# Nanobody replacements against a CoA-binding protein

Target, a CoA-binding protein from Ignavibacteriota: MNYCEILKDAKTIAVVGLSTNPNKTSRNIARYLVAAGYKVYGVNPACKERELDGIPVFENLKEIPEKIDIVDVFRRSEDIPQIIPDVININPKVLWLQLGIKNDEAVKPISKKGITVVQDECIYIQHNNCY

Starting nanobody (the binder), numbered sequentially along the chain: QVQLVETGGGLVQAGGSLRLSCAASGSTSRINRMGWFRQAPGKEREFVATILWLLGIPYYADSVKGRFTISRDNGKNMVYLQMHSLKPEDTAIYYCAAWVLLPPPSKGFKEYWGQGTQVTVSS

A model of the two together, with the target as the first chain:
Amino acid sequence: MNYCEILKDAKTIAVVGLSTNPNKTSRNIARYLVAAGYKVYGVNPACKERELDGIPVFENLKEIPEKIDIVDVFRRSEDIPQIIPDVININPKVLWLQLGIKNDEAVKPISKKGITVVQDECIYIQHNNCY
Amino acid sequence: QVQLVETGGGLVQAGGSLRLSCAASGSTSRINRMGWFRQAPGKEREFVATILWLLGIPYYADSVKGRFTISRDNGKNMVYLQMHSLKPEDTAIYYCAAWVLLPPPSKGFKEYWGQGTQVTVSS
């Protein structure tokens, strides 16, 4: 898997599970991705605010008003099946499950659609390794 | 734009300890990684340790694992290298380095280097 090609090619990232708590890893990594030059959108159905850290937040992936290159997921492994239909619908280049998140069965339909799947990898660490 | 100043070098006997400090000043808001390299006389500069700034993730050269500890203080823009069980082979000029995110639309990092601080470990 060539993480560097993925990261250098991408322009837009949707962060699924962008926390309302500013101290959570999803928030820190989202801010890093903005600083690194990506256009970042958040997805959090429980978030009432329209943005967090200047990042627009939506209830679901389908509401994001532009093409998404990477769907970056901060959800428990057992919750991954819940997002699969939306991921298929928006058809990103990559579904990226963050460090500690893996569900081989749930992601099979994603792989069959030709969407690249990354599991159990920290996007922040991989981006740092590329530059 | 970023200036790095090392302190804490000196002379120490084998088995001893030293703590190096590096202060970053200037346009520091986009620092992504800081670390230490060293250069012994007649040798190429070699990696010692780095720390990823956001999450505090350290990386070490094999030759210093278990003896050296890198840490940082985000609020003060400081990185430290705590050195224990020093050997004569650790004798070198130690350089602080920082990698700073380039502003968008550029991708990647610009690296900055300090002047270095001498560490001498006597037998």
């Amino acid at each position: 898997m060539n993480y560097c090609e993925i990261l250098k090619d991408a322009k837009t990232i949707a962060v699924v599970g962008l926390s309302t708590n500013p101290n959570k890893t999803s928030r820190n990594i989202a801010r890093y991705l903005v600083a690194a030059g990506y256009k970042v959108y958040g997805v959090n159905p429980a978030c009432k605010e329209r943005e967090l850290d200047g990042i627009p937040v939506f209830e679901n992936l389908k509401e994001i008003p532009e093409k998404i290159d990477i769907v970056d997921v901060f959800r428990r492994s057992e919750d991954i099946p819940q997002i699969i239909p939306d991921v298929i619908n928006i058809n990103p280049k990559v579904l990226w499950l963050q460090l500690g998140i893996k569900n081989d069965e749930a992601v099979k339909p994603i792989s069959k659609k030709g969407i690249t799947v990354v599991q159990d990898e920290c996007i922040y660490i991989q981006h740092n390794n590329c530059y | 734009q970023v200036q790095l100043v090392e302190t804490g070098g000196g002379l120490v006997q084998a088995g001893g300890s030293l703590r190096l400090s590096c202060a970053a000043s200037g346009s520091t808001s986009r620092i992504n990684r800081m670390g230490w390299f060293r250069q012994a006389p007649g040798k190429e500069r070699e990696f010692v340790a780095t720390i990823l700034w956001l999450l505090g993730i350290p990386y070490y050269a094999d030759s210093v694992k278990g003896r050296f500890t890198i840490s940082r203080d985000n609020g003060k823009n400081m990185v430290y290298l705590q050195m224990h069980s020093l050997k004569p082979e650790d004798t070198a000029i130690y350089y602080c380095a920082a990698w700073v995110l380039l502003p968008p639309p550029s991708k990647g990092f610009k690296e900055y280097w300090g002047q270095g601080t001498q560490v001498t470990v006597s037998s």

All structures and binding effects described here come from prediction rather than measurement.

## 1. N32S

With N32S in CDR1, predicted binding is about the same as for the starting design, which remains the reference. Serine keeps the hydrogen bond that asparagine makes to target N128, and binder F109 now packs against N128 too. Either small polar side chain appears able to serve this partner.

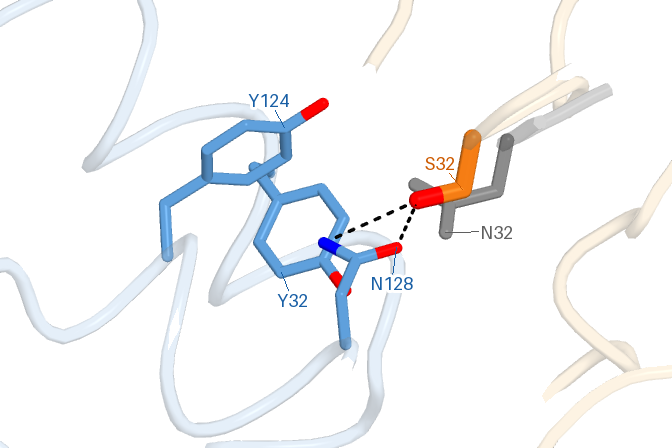
N32S with target Y32, Y124 and N128, showing the old side chain in gray, the new one in orange and target residues in blue. Each close-up shows one of several predicted models, with close polar atoms joined by dashes; some don't hold up in repeat predictions, and the text doesn't count them.

## 2. L54V

The CDR2 mutant L54V is predicted to bind better and becomes the reference. Leucine lies against target N28, Y32 and Y124, with a backbone hydrogen bond to Y124. Valine keeps these contacts except the one with Y32. Meanwhile, binder L55 reaches target I29, and binder N32 packs against target Y32 and hydrogen-bonds to Y124. The shorter side chain may let its neighbors settle closer to the target's helices.

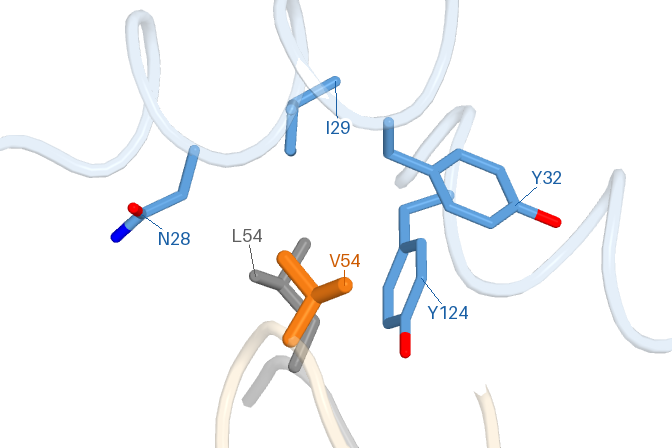
L54V with target N28, I29, Y32 and Y124.

## 3. W99K

The modelled interface improves with W99K in CDR3, and this replacement is carried forward. Tryptophan has no stable contact with the target, and lysine only grazes target Y131. Elsewhere, binder R33 gains a hydrogen bond to the backbone of target N128, while binder N32 loses its bond to Y124. The benefit may be indirect, with a flexible side chain in place of a bulky ring letting nearby residues rearrange.

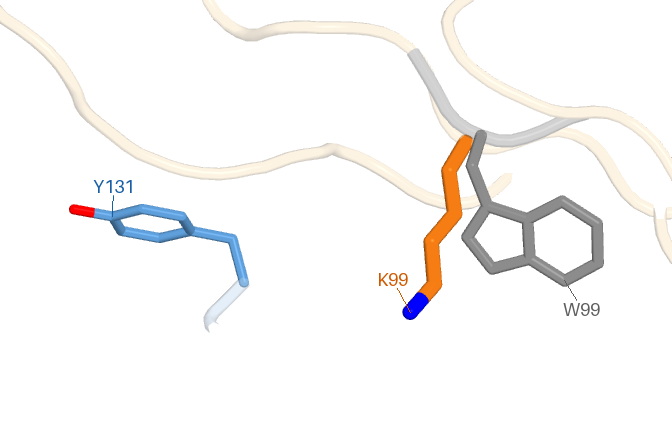
W99K with target Y131.

## 4. V54L

Restoring leucine in CDR2 with V54L is computed to be unfavorable, so the reference keeps valine. Leucine recovers the packing against target Y32, but binder L55 loses touch with target I29. This mirrors mutant 2 and suggests that extra reach at position 54 comes at the expense of the surrounding loop's fit.

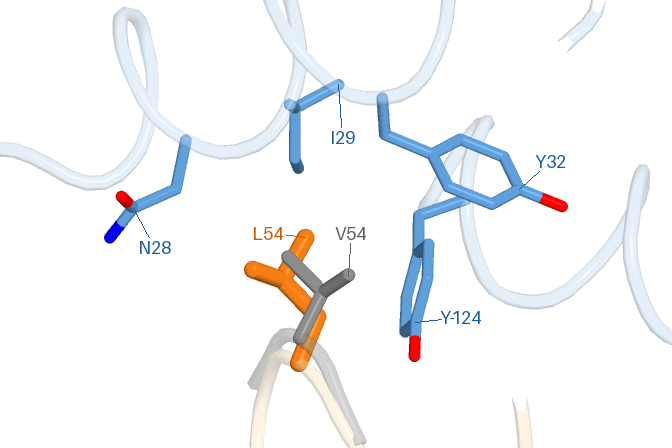
V54L with target N28, I29, Y32 and Y124.

## 5. P104Y

P104Y, in CDR3, is predicted to bind much worse and is set aside. Both proline and tyrosine rest against G37 in a target loop, and binder R30 even adds packing against target A35. These contacts do not account for the loss. Proline restricts the backbone, so it may hold CDR3 in a shape that tyrosine cannot maintain.

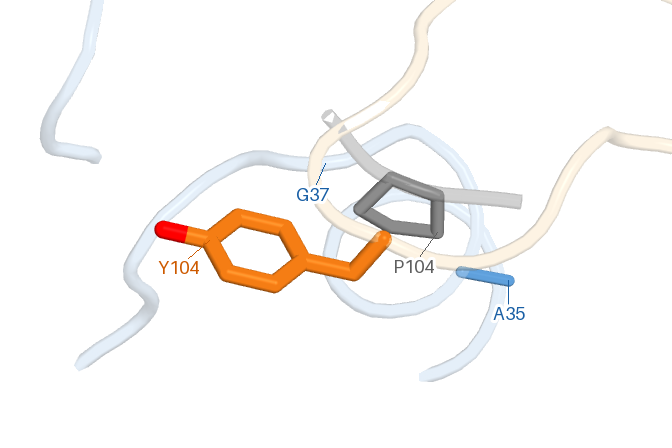
P104Y with target A35 and G37.

## 6. R30W

When R30W is introduced into CDR1, the modelled interface deteriorates sharply, and the reference keeps arginine. R30 hydrogen-bonds to the backbone of target A35, whereas tryptophan only packs against that residue. Binder K107 also loses its hydrogen bond to the backbone of target K8. Arginine's long, flexible side chain is well suited to reaching a backbone carbonyl, and ring packing seems a poor substitute.

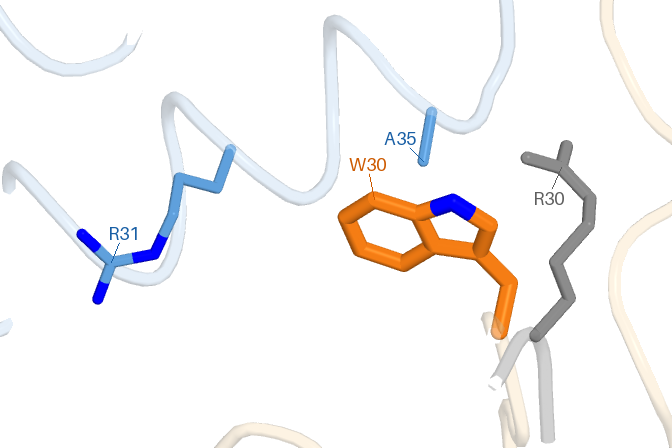
R30W with target R31 and A35.

## 7. R30V

R30V, at the same CDR1 position, is computed to be strongly unfavorable and is not kept. Valine likewise trades the hydrogen bond to the target A35 backbone for packing. Binder N32 gains a bond to target Y32, while binder I57 loses contact with target Y124. Since a small and a large hydrophobic residue both fare badly, the missing polar interaction is a likelier cause than size alone.

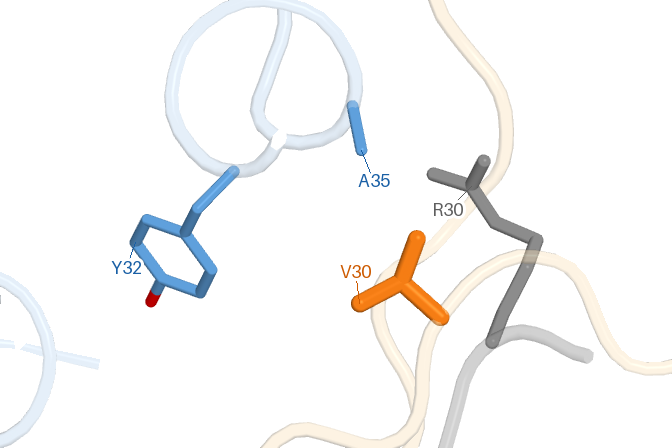
R30V with target Y32 and A35.

## 8. L101W

The CDR3 mutant L101W is predicted to bind worse, leaving the reference unchanged. Leucine covers target Y32, A35 and A36 on one helix. Tryptophan keeps A36 but otherwise shifts to target H127 and Y131. New hydrogen bonds link binder R33 to the target Y131 backbone and the binder L55 backbone to target Y124. However, binder P104 leaves target G37, and binder K107 loses its bond to the K8 backbone. The large ring probably disturbs how CDR3 sits.

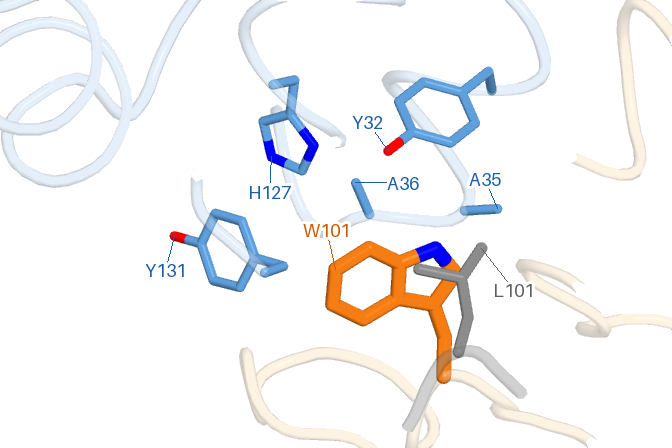
L101W with target Y32, A35, A36, H127 and Y131.

## 9. W53F

W53F in CDR2 is computed to be favorable, and the new reference carries L54V+W99K+W53F. Tryptophan only brushes target Y124, whereas with phenylalanine the backbone at position 53 hydrogen-bonds to it. Binder N32 also packs against Y124 and bonds to it, and binder R33 bonds to the target Y131 backbone, although binder I57 loses its Y124 contact. The smaller ring may help mainly by letting the main chain approach this tyrosine.

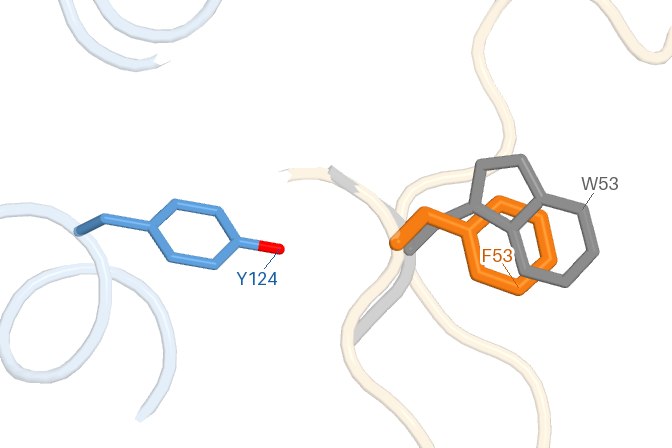
W53F with target Y124.

## 10. S106P

With S106P in CDR3, the modelled interface deteriorates, so serine stays. Serine makes only a glancing contact with target A36, and proline has no lasting contact at all. So small a difference explains little. Proline removes a backbone NH and limits the loop's conformations, which may be costly at this position.

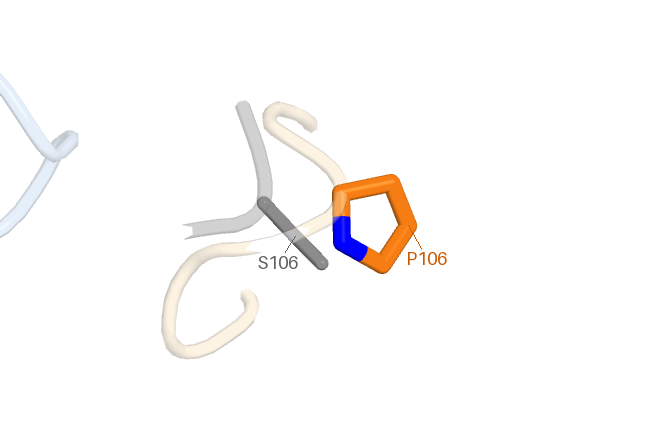
S106P, with no target residue close enough to be drawn.

## 11. V54L

V54L, now in a CDR2 that contains F53, is again predicted to bind worse and is not adopted. In this reference, valine already reaches target Y32 as well as N28 and Y124. Leucine adds target I29 and keeps the backbone hydrogen bond to Y124, but binder N32 no longer packs against Y124. As before, the longer side chain seems to gain contact while compromising a neighbor.

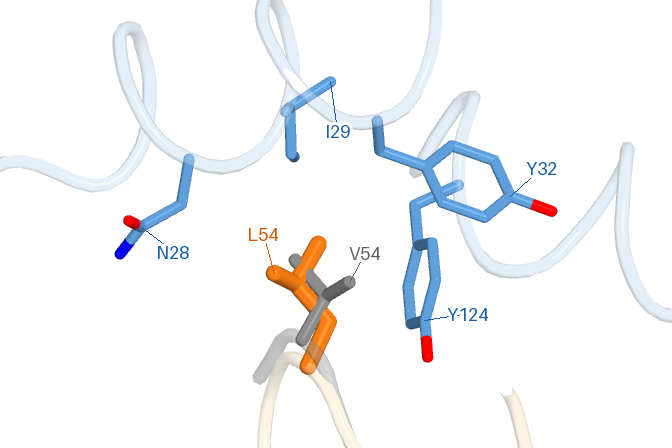
V54L in the F53 background, with target N28, I29, Y32 and Y124.

## 12. L101F

The CDR3 replacement L101F is computed to be highly unfavorable, and leucine is retained. Phenylalanine covers the same target residues, Y32, A35 and A36, but the surroundings shift. Binder N32 loses its bond and packing with target Y124, and binder P104 leaves target G37. New contacts of binder R33 with target N128 and binder I57 with Y124 evidently do not compensate. Both aromatics tried here dislodge P104, suggesting that this shallow, alanine-lined surface suits leucine's smaller shape.

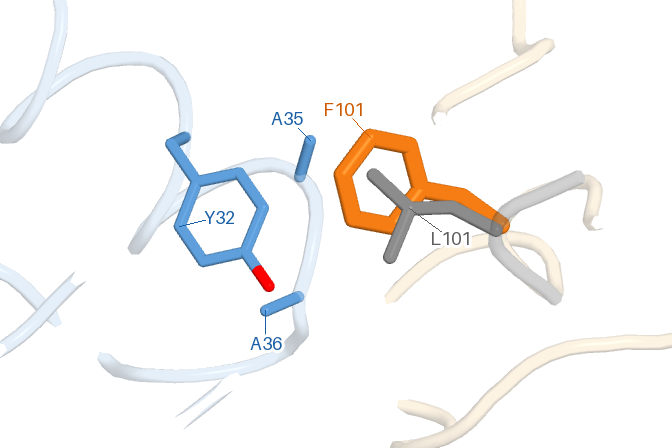
L101F with target Y32, A35 and A36.

## 13. R33F

R33F, in CDR1, is predicted to bind far worse, and the reference stands. Arginine hydrogen-bonds to the backbone of target Y131, which a phenylalanine side chain cannot do. The mutant's placement on the target is too uncertain for its contacts to be read, so the lost bond is only a plausible explanation.

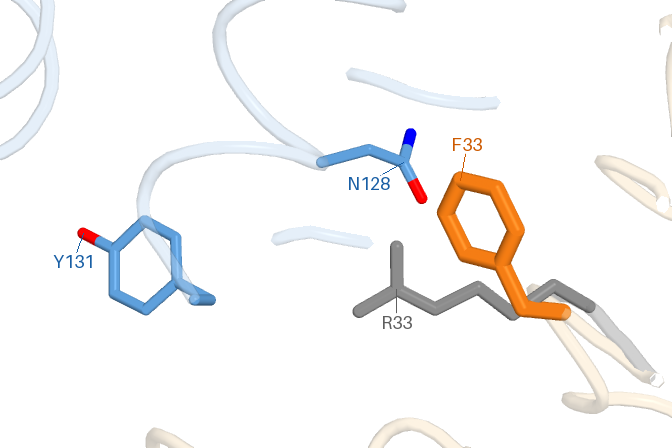
R33F laid onto the pose of the reference, with target N128 and Y131.

## 14. R33W

The modelled interface deteriorates greatly with R33W at the same CDR1 site, and arginine stays. Tryptophan makes no bond to the target Y131 backbone and only skims target N128, while binder N32 loses its packing against target Y124. Together with R33F, this suggests that the site needs a long, flexible hydrogen-bond donor, a role that neither rigid ring fills.

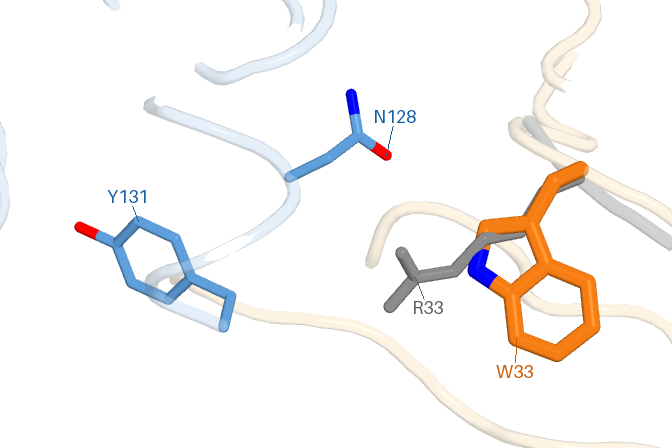
R33W with target N128 and Y131.

## 15. N32D

N32D in CDR1 is computed to be roughly neutral, so the reference keeps asparagine. Aspartate preserves the hydrogen bonds to target Y124 and N128 and the packing against Y124, and adds packing against target Y32. Binder R33 switches its bond from the target Y131 backbone to N128. Aspartate resembles asparagine in shape and can accept hydrogen bonds from both partners, which may explain why its charge is tolerated.

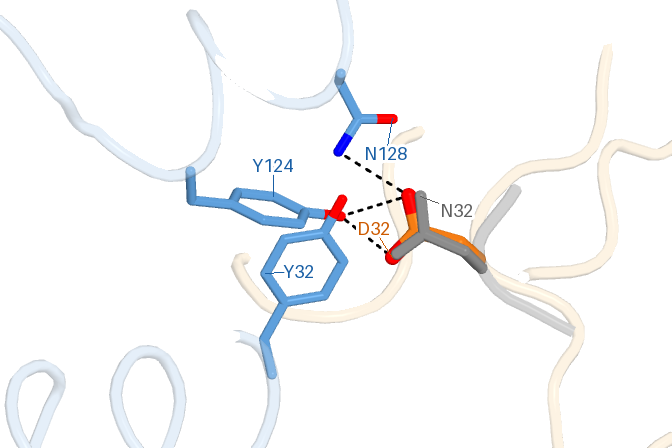
N32D with target Y32, Y124 and N128.

## 16. F109M

The CDR3 mutant F109M is predicted to bind about as well as the reference and does not replace it. Methionine packs against target Y131 just as phenylalanine does. Binder R33 gains a hydrogen bond to target N128, and binder N32 loses its packing against target Y124. Hydrophobic coverage of Y131 seems sufficient, with no evident need for an aromatic ring.

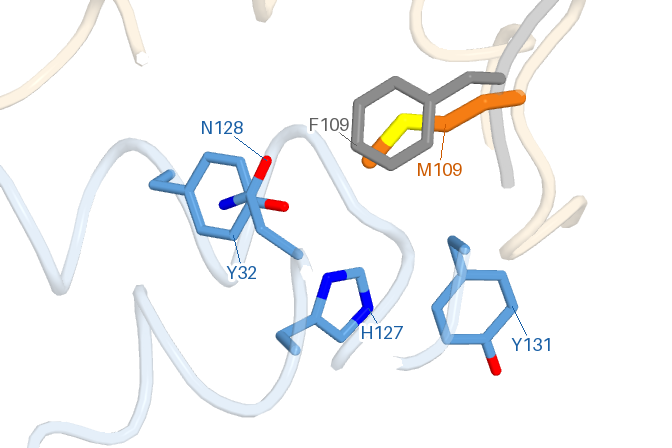
F109M with target Y32, H127, N128 and Y131.

## 17. P104Q

For P104Q in CDR3, the computed effect is unfavorable, and proline remains. Glutamine still lies against target G37, so the contacts offer no explanation. The penalty is milder than that of tyrosine in an earlier reference, but both results fit the idea that proline's compact ring helps shape the loop.

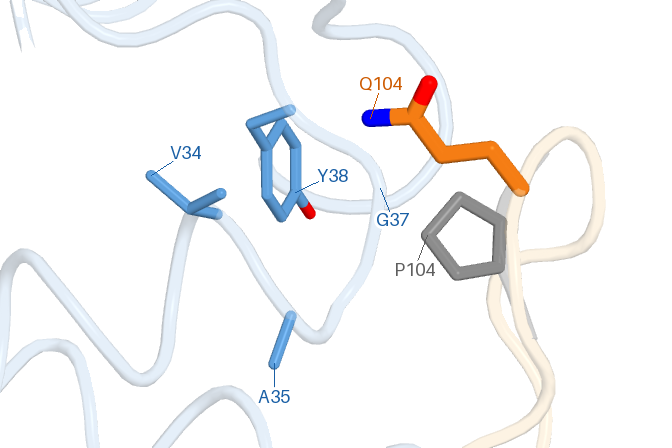
P104Q with target V34, A35, G37 and Y38.

## The resulting design

The best design overall is mutant 9, which carries W53F+L54V+W99K. It is predicted to bind far better than the starting nanobody, and its interface is modelled with confidence.

Its sequence is: QVQLVETGGGLVQAGGSLRLSCAASGSTSRINRMGWFRQAPGKEREFVATILFVLGIPYYADSVKGRFTISRDNGKNMVYLQMHSLKPEDTAIYYCAAKVLLPPPSKGFKEYWGQGTQVTVSS

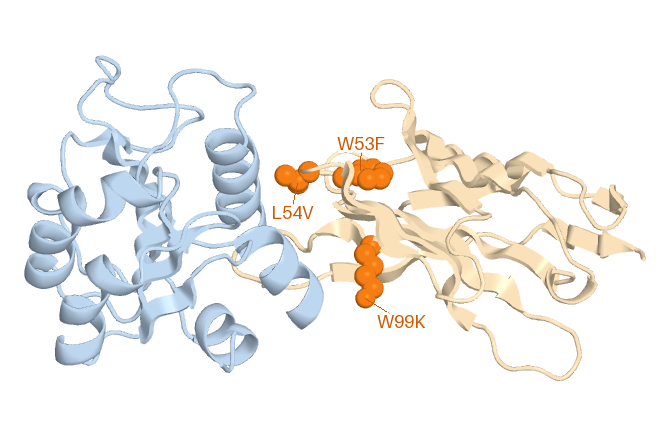
The whole final complex, with the target in pale blue, the binder in pale orange and the side chains that differ from the start as orange spheres.

## What the predictions favor against this target

The predictions favor a close fit of CDR2 around target Y124. Binder L52, V54 and L55 pack against it, and the backbone at positions 53 and 54 hydrogen-bonds to it. The same hydrophobic stretch, with I57, also covers target N28, I29, Y32, I125 and N128. Phenylalanine is preferred to tryptophan at 53, and valine to leucine at 54, probably because they leave room for their neighbors.

In CDR1, the models favor polar side chains. Arginines at 30 and 33 reach the target backbone at A35 and Y131, and every hydrophobic or aromatic replacement tried there carries a large predicted penalty. Position 32 accepts a small hydrogen-bonding residue facing target N128, with serine and aspartate each about as good as asparagine.

In CDR3, the predictions favor leucine at 101 against target Y32, A35 and A36, proline at 104 against target G37, and lysine over tryptophan at 99. Either phenylalanine or methionine serves at 109 against target Y131. Binder K107 also packs against Y131 and bonds to the target A10 backbone, though no mutant tests it. The changes to avoid are aromatics at 101, tyrosine or glutamine at 104, proline at 106, and above all, trading either CDR1 arginine for hydrophobic packing.